# Shaping a minibinder for a bacterial PBS lyase

A tryptophan marks this site on a bacterial PBS lyase, sitting on a helix between acidic residues and near a patch of leucine and methionine. A 65-residue minibinder meets the site mainly with its second and third helices.

Target sequence: MGLILFPAYRESEKPRCPFCGQPFGRPPEIKPKYEGDFYKWVCPCGAVGAYDTTGHNLGDALMEAIAFAYDDDWEKALAMEADKDYEIKYLDSYHAGDHRVLGGKTYKSGLGAFVFVKLKNLKFLH

Starting binder: EKELDEEVKKFIRENPDLFKKYEKKFEDLFLKNIKYISERDLKNSLKRALRKIALYLLKKKRKKQ

Here is the predicted structure of the unmutated complex.
């Protein structure tokens, strides 16, 4: 009898920023104290990451990431356009216990997800 | 589930053209960029997004007097 536990786990990888490929550390499970409902950070490449612990609030996480990229100026963020002013990428199938992104297909099984937003007009933000 | 604050609900109702524009923008954004979102999650996210922007606008208006 072989081990059945390996297929998706063996194809798993440490999470990496989808813009630059740099690995990032395990996000905290505790919501931020001061702003928003999602843990957010800035990748060294300038992309903003946001962590959705359940995978069911990814739209909300995306909105917070866009706003965060524009210093929480929601009016400015809403005036900008995806693909013109910023790019969006995702990592799904995140297993928080192992800090790994699982290979293969995923769905609403409670796995976490990350959204990343990177501004295209870098001369405005550094 | 948390309900919108009465003040937020009122603000959205009083500014229907503005929030219809925001709702369309959010819907297009989510559908284009989130391929994993269920219909239920989409509706919930839209409702919460409008609430967050309404709160932001209300706070921006607060206590400038």
């Amino acid at each position: 009898m072989g081990l059945i536990l390996f297929p998706a786990y063996r194809e798993s990888e440490k999470p990496r920023c989808p813009f630059c490929g740099q690995p990032f550390g395990r996000p905290p499970e505790i919501k931020p104290k001061y702003e928003g409902d999602f843990y957010k950070w800035v990748c060294p490449c300038g992309a903003v990451g946001a962590y959705d612990t359940t995978g069911h609030n990814l739209g909300d996480a995306l909105m917070e990431a866009i706003a965060f990229a524009y210093d929480d100026d929601w009016e400015k963020a809403l005036a900008m356009e995806a693909d013109k002013d910023y790019e969006i990428k995702y990592l799904d199938s995140y297993h928080a216990g192992d800090h790994r992104v699982l290979g293969g297909k995923t769905y609403k099984s409670g796995l976490g997800a990350f959204v990343f937003v990177k501004l295209k007009n870098l001369k405005f933000l550094h | 589930e948390k309900e919108l604050d009465e003040e937020v609900k009122k603000f959205i109702r009083e500014n229907p053209d503005l929030f219809k524009k925001y709702e369309k923008k959010f819907e297009d954004l989510f559908l284009k960029n989130i391929k994993y979102i269920s219909e239920r999650d989409l509706k919930n996210s839209l409702k919460r997004a409008l609430r967050k922007i309404a709160l932001y606008l209300l706070k921006k208006k607060r206590k400038k007097q």

All structures and changes in binding here are computed, and none is confirmed by measurement. Each candidate is made from, and compared with, the best design so far, called the template. Substitutions are always in the binder, and the partners they touch are in the target.

## His56 and the hydrophobic patch

Would I regret ordering p.Asp41Glu?

Result: Not really; predicted binding is about unchanged, and the template stays. On helix 3, Asp41 touches and hydrogen-bonds to target His56. The longer glutamate keeps the contact and the charge without the bond, suggesting that this bond is dispensable.

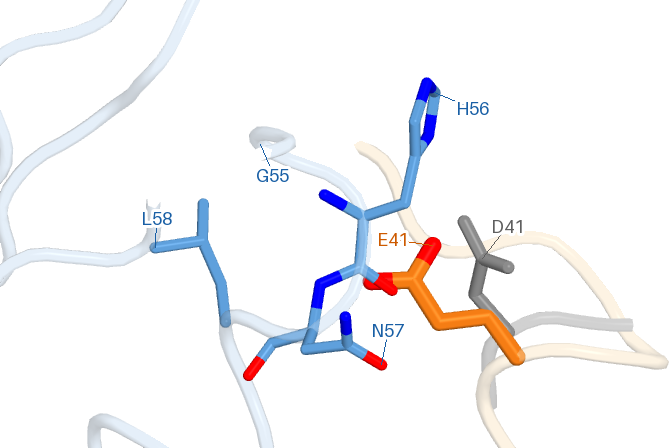
The p.Asp41Glu substitution beside target Gly55, His56, Asn57 and Leu58, with the old side chain gray, the new one orange and target residues blue. Here and below, any dashes link polar atoms that lie close in one sampled model; the discussion ignores those that don't recur across predictions.

How does p.Phe30His affect the bound state?

Result: The modelled bound state is essentially unaltered, so Phe30 stays. This helix 2 ring lies against target Gly59 and Met63. The smaller, more polar histidine retains only Gly59, and binder Lys25 loses its packing with target Leu78. The contacts do not explain why these losses are tolerated.

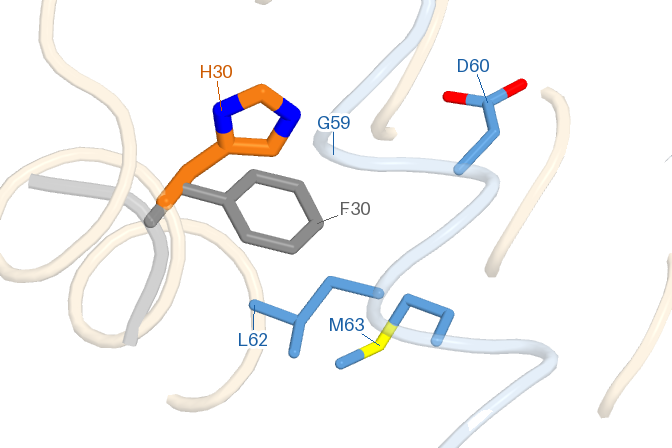
The p.Phe30His substitution with target Gly59, Asp60, Leu62 and Met63.

If we make p.Tyr22Pro, do we lose affinity?

Result: Yes, predicted affinity falls, and Tyr22 stays. Both residues touch target Leu78 from helix 2, and binder Asn33 even gains contact with target Tyr90. Proline, however, offers less surface and lacks a backbone amide hydrogen, so it may cover the leucine poorly or strain the helix.

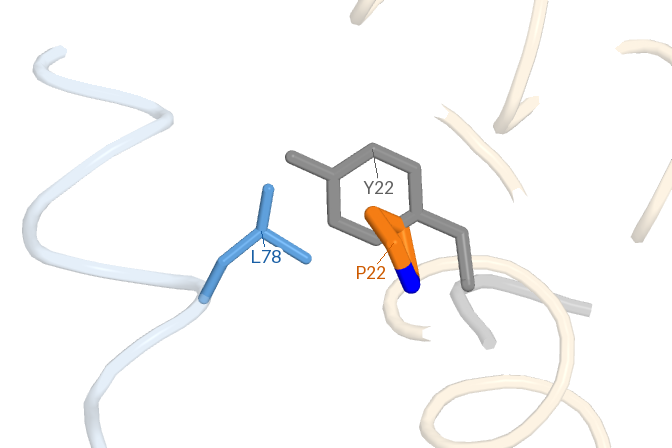
The p.Tyr22Pro substitution with target Leu78.

## Asp60, Leu78 and their surroundings

I am considering p.Arg48Trp. Does it bind better or worse than the template?

Result: Neither; the prediction is about the same, and it is not adopted. On helix 3, Arg48 hydrogen-bonds to target Asn57 and forms a salt bridge with Asp60. Tryptophan gives up those bonds but spreads across Asp60, Glu64 and Trp74, while binder Ser45 gains contact with target Gly59. Added packing plausibly offsets the lost polar interactions.

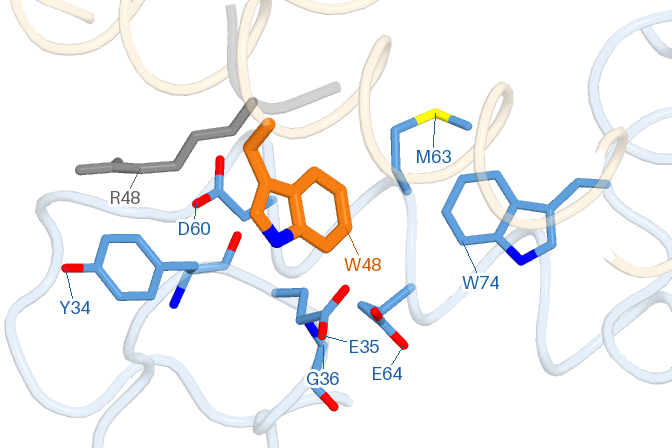
The p.Arg48Trp substitution with target Tyr34, Glu35, Gly36, Asp60, Met63, Glu64 and Trp74.

Do p.Lys25Arg, p.Leu29Pro and p.Leu57Phe together make the binder stick better?

Result: No, predicted binding is far worse, and the template stands. On helix 2, Lys25 normally hydrogen-bonds to the backbone of target Leu78 and Met80, and Leu29 meets Leu62. Leu57, on helix 3, touches target Glu75. The candidate cannot be placed reliably on the target, so its contacts are unknown. A proline within helix 2 is a reasonable suspect, though this combination cannot establish that.

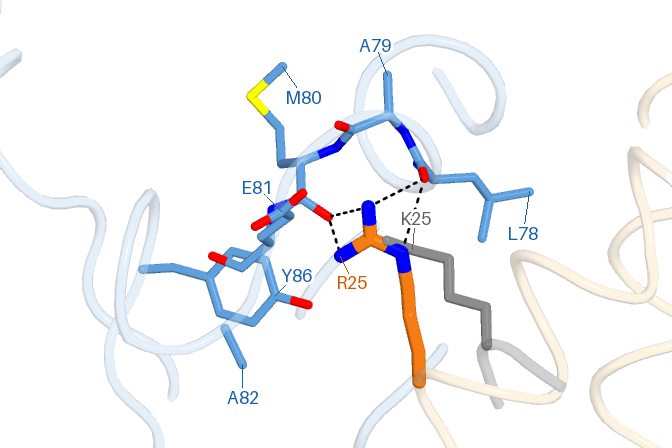
The p.Lys25Arg substitution with target Leu78, Ala79, Met80, Glu81, Ala82 and Tyr86.

True or false: p.Phe26Trp and the template bind about equally?

Result: False; the candidate is predicted to bind worse and is dropped. From helix 2, Phe26 rests against target Met63 and Leu78. Tryptophan keeps both and reaches Ile66 too. The larger ring may crowd this hydrophobic patch: touching more residues need not mean fitting better.

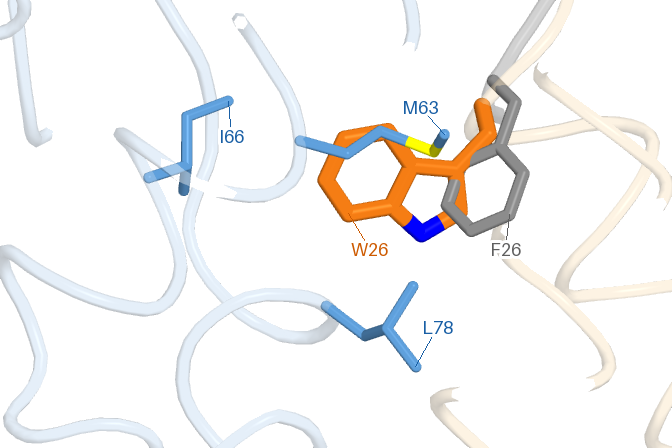
The p.Phe26Trp substitution with target Met63, Ile66 and Leu78.

Would I regret ordering p.Leu57Phe alone?

Result: Not really; computed binding holds level, and Leu57 stays. Either side chain touches target Glu75, a charged partner with little to offer an aromatic ring. Binder Leu29 gains contact with target Ile88, while binder Lys25 loses its packing with Leu78. This substitution alone therefore cannot account for the earlier triple's decline.

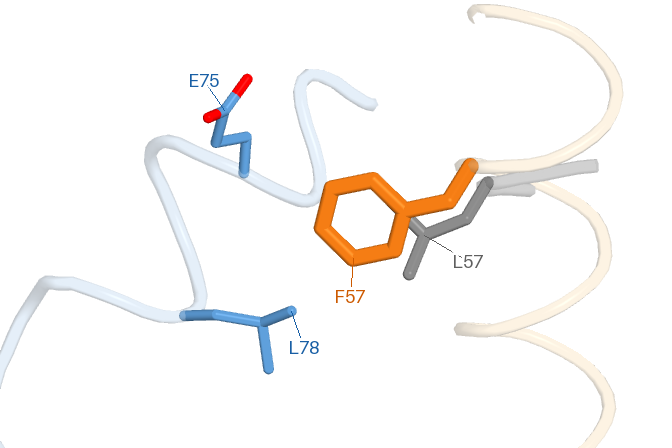
The p.Leu57Phe substitution with target Glu75 and Leu78.

What does p.Asp41Phe do to the bound state?

Result: The bound state is predicted to be destabilised, so Asp41 stays. Phenylalanine touches target His56 without hydrogen-bonding to it. Binder Asn33 and Tyr36 engage target Tyr90, while Asn33 leaves target Ile88 and binder Ile34 leaves target Leu58. Glutamate also lacked the His56 bond, so the likelier cause is the lost charge or the ring's bulk.

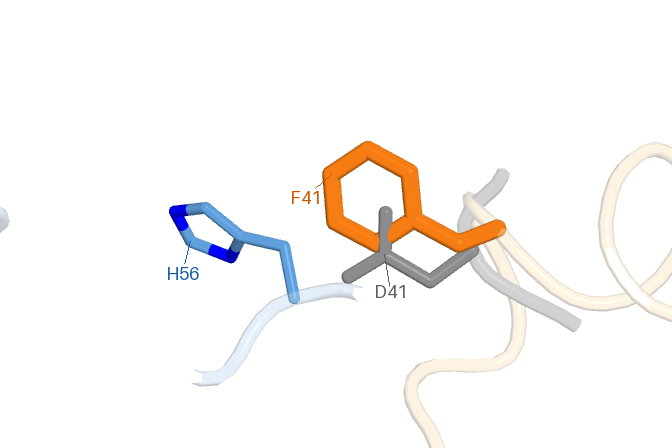
The p.Asp41Phe substitution with target His56.

## The acidic rim and Leu62

If we make p.Arg48Tyr, do we lose affinity?

Result: No, predicted affinity rises, and this becomes the template. Tyrosine gives up arginine's bonds to target Asn57 and Asp60, but lies against Glu35, Gly36, Phe38, Asp60 and Glu64. It also hydrogen-bonds to Glu64 and the Gly36 backbone. Pairing a ring with a well-placed hydroxyl probably explains why it helps where tryptophan does not. The binder also shifts from target Ile88 and Leu58 toward Tyr90, but p.Asp41Phe does that too, so the shift is a poor explanation.

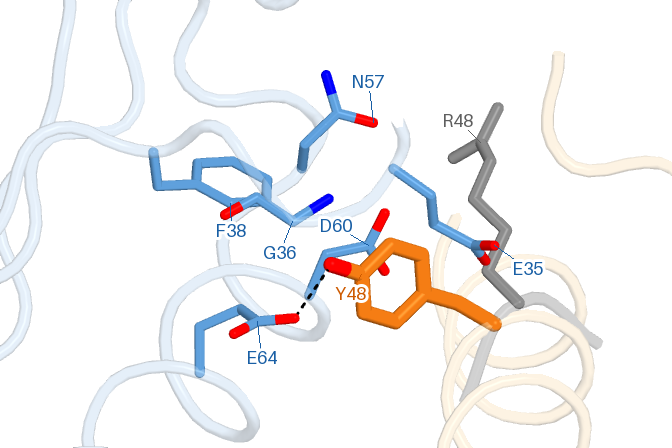
The p.Arg48Tyr substitution with target Glu35, Gly36, Phe38, Asn57, Asp60 and Glu64.

Does p.Leu29Phe bind better or worse than the new template?

Result: Worse, by prediction, so Leu29 stays. The ring extends leucine's contact with target Leu62 to Met63 and Ile66. Meanwhile binder Phe30 loses Leu62, binder Lys25 loses its bond to the Met80 backbone, and binder Asn33 rearranges against target Ile88 and Tyr90. The extra bulk seems to displace its neighbours on helix 2.

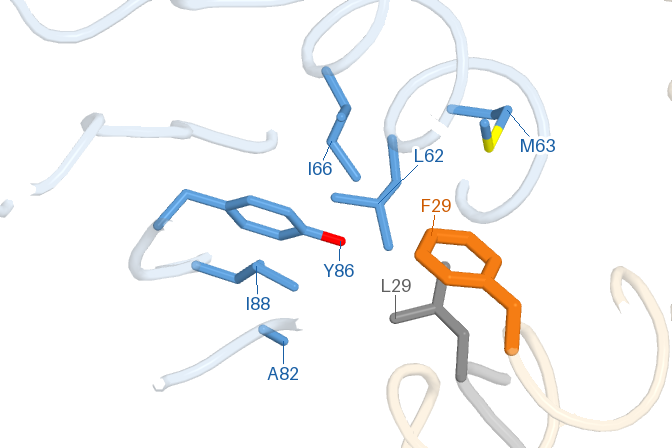
The p.Leu29Phe substitution with target Leu62, Met63, Ile66, Ala82, Tyr86 and Ile88.

Does combining p.Ser45Pro, p.Arg51Lys and p.Ile53Gln strengthen binding?

Result: No, modelled binding weakens, and none is kept. All lie on helix 3. Proline still touches target Gly59 but loses serine's hydrogen bond to Asp60. Lysine preserves the salt bridge with Glu35. Glutamine adds Glu75 to isoleucine's partners, Trp74 and Leu78, but puts a polar amide against hydrophobic surface. Binder Lys25 and Lys32 gain contacts, while Leu29 and Phe30 lose some. The proline and glutamine are both plausible causes, and neither is isolated.

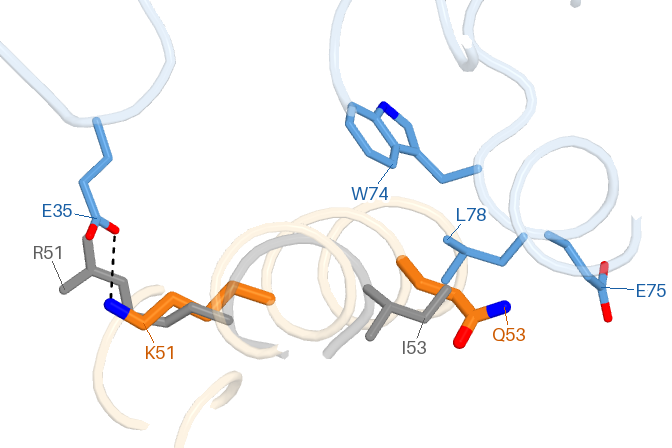
The p.Ile53Gln and p.Arg51Lys substitutions with target Glu35, Trp74, Glu75 and Leu78.

True or false: p.Lys60Glu and the template bind about equally?

Result: True, as computed, and Lys60 stays. Reversing this charge late in helix 3 removes a salt bridge with target Glu75 and leaves no lasting contact. An exposed ion pair competes with water, which may explain why it matters so little.

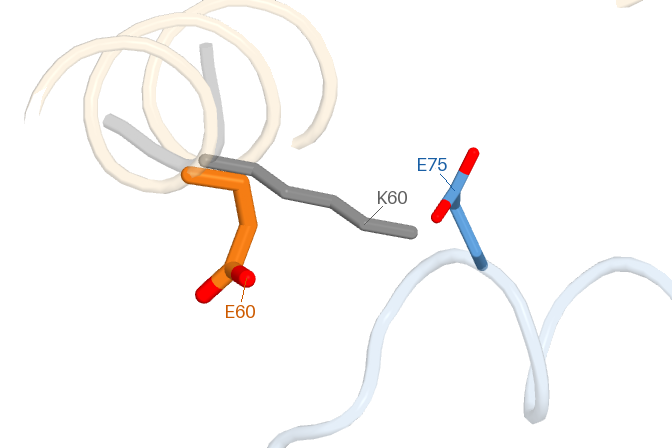
The p.Lys60Glu substitution with target Glu75.

Would I regret ordering p.Tyr22Gln, p.Tyr48Ile and p.Tyr56Arg together?

Result: Probably; predicted binding is far worse, and the tyrosines stay. Gln22 only grazes target Leu78. Ile48 keeps Glu35 and Asp60 but loses the tyrosine's hydrogen bonds. On helix 3, Tyr56 covers target Asp73, Trp74 and Glu75 and hydrogen-bonds to Asp73, whereas arginine retains only Trp74. Contacts also shift elsewhere, including the loss of binder Lys25's bond to Met80. Reduced aromatic coverage is a likely cause, but the blame cannot be divided.

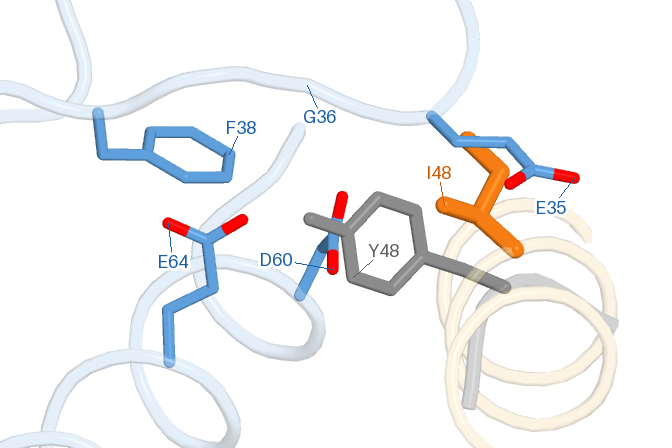
The p.Tyr48Ile substitution with target Glu35, Gly36, Phe38, Asp60 and Glu64.

## Around His56 and Met63

How does p.Arg40His affect the bound state?

Result: The predicted bound state is much the same, and Arg40 stays. Neither side chain keeps hold of the target from this early position in helix 3, which fits the lack of effect.

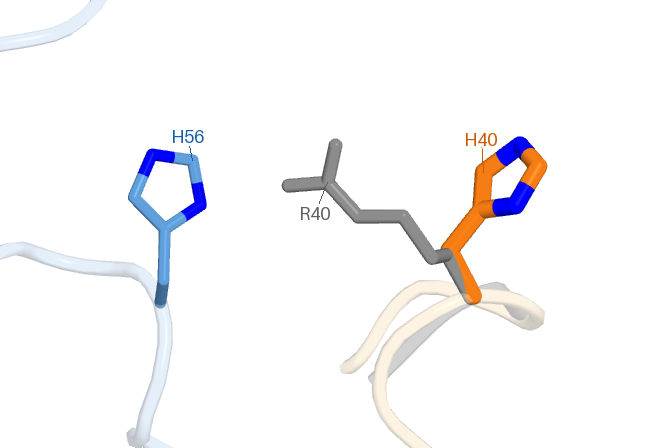
The p.Arg40His substitution with target His56.

If we make p.Ala49Ser, do we lose affinity?

Result: No, the prediction is a gain, and Ser49 joins the template. Alanine and serine alike only brush target Met63 from helix 3. Serine adds a hydroxyl but no evident new interaction, so the contacts leave this improvement unexplained.

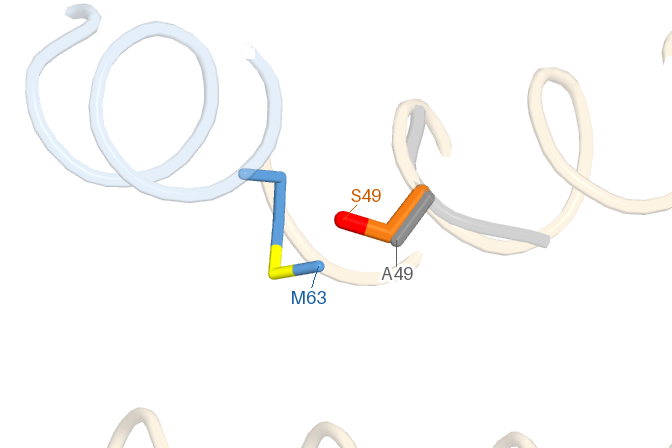
The p.Ala49Ser substitution with target Met63.

Does a candidate with p.Glu1Met, p.Phe26Ile and p.Asp41Glu bind better or worse than the template?

Result: Better; predicted binding improves, and all three are carried forward. Position 1, at the amino terminus, has no persistent target contact either way. Ile26 keeps target Leu78 but releases Met63. Glu41 hydrogen-bonds to target His56, which Asp41 merely touches in the template. Binder Lys25 gains a salt bridge with target Glu81, and the binder shifts from Tyr90 back to Ile88 and Leu58. No substitution can take sole credit, and p.Asp41Glu alone was neutral in the starting design.

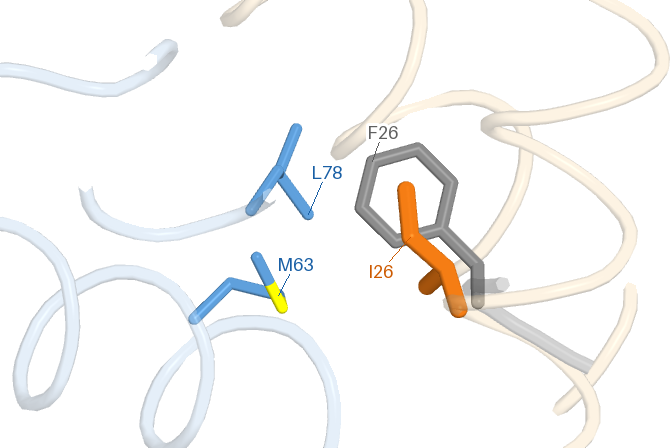
The p.Phe26Ile substitution with target Met63 and Leu78.

Do p.Lys25Tyr, p.Phe30Tyr and p.Leu57Met together tighten binding?

Result: No, computed binding is far worse, and the template is retained. Lys25 hydrogen-bonds to the backbone of target Leu78, Ala79 and Met80 and pairs with Glu81. Tyrosine keeps the Met80 bond and Leu78 packing and adds a bond to Tyr86, but loses the rest. Tyr30 keeps Gly59, Leu62 and Met63 and adds a bond to the Gly59 backbone. Met57 scarcely reaches Glu75, and binder Arg51 loses its salt bridge with target Glu35. Losing the lysine's network or burying a hydroxyl at position 30 could be costly, but neither is tested alone.

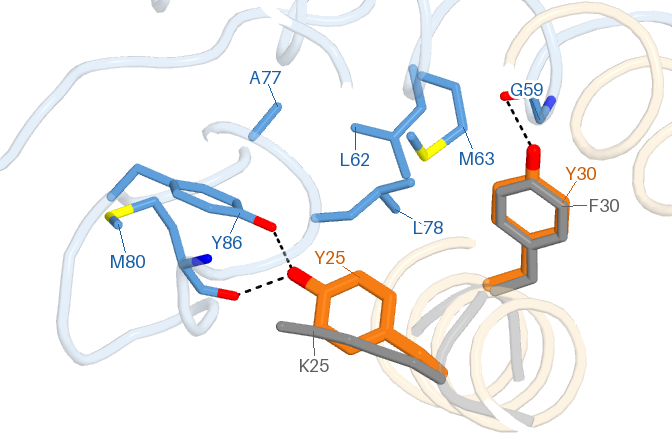
The p.Lys25Tyr and p.Phe30Tyr substitutions with target Gly59, Leu62, Met63, Ala77, Leu78, Met80 and Tyr86.

## The whole interface

The best design carries p.Glu1Met, p.Phe26Ile, p.Asp41Glu, p.Arg48Tyr and p.Ala49Ser. It is predicted to bind far better than the start, with a confidently modelled interface.

Final binder: MKELDEEVKKFIRENPDLFKKYEKKIEDLFLKNIKYISERELKNSLKYSLRKIALYLLKKKRKKQ

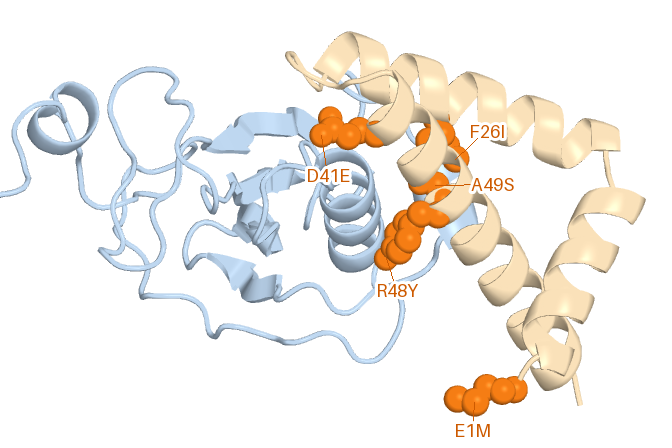
The final complex, with the target pale blue, the binder pale orange and side chains that differ from the start as orange spheres.

The predictions favor moderately sized hydrophobic side chains at binder positions 26, 29 and 53, facing target Leu62, Trp74 and Leu78, with Tyr22 and Phe30 completing that surface. At the acidic rim they favor tyrosine at binder position 48, which can both pack and hydrogen-bond. Binder Tyr56 plays a similar part, and Lys25 and Ser45 supply polar anchors, though these three are only changed in combinations. An acid suits position 41 beside target His56, and serine is preferred at 49 for unclear reasons. Binder positions 40, 57 and 60 tolerate the single changes tried.

The predictions argue against larger rings at 26 or 29, phenylalanine at 41 and removing the tyrosines together. Every candidate that puts proline into a contacting helix also fares worse.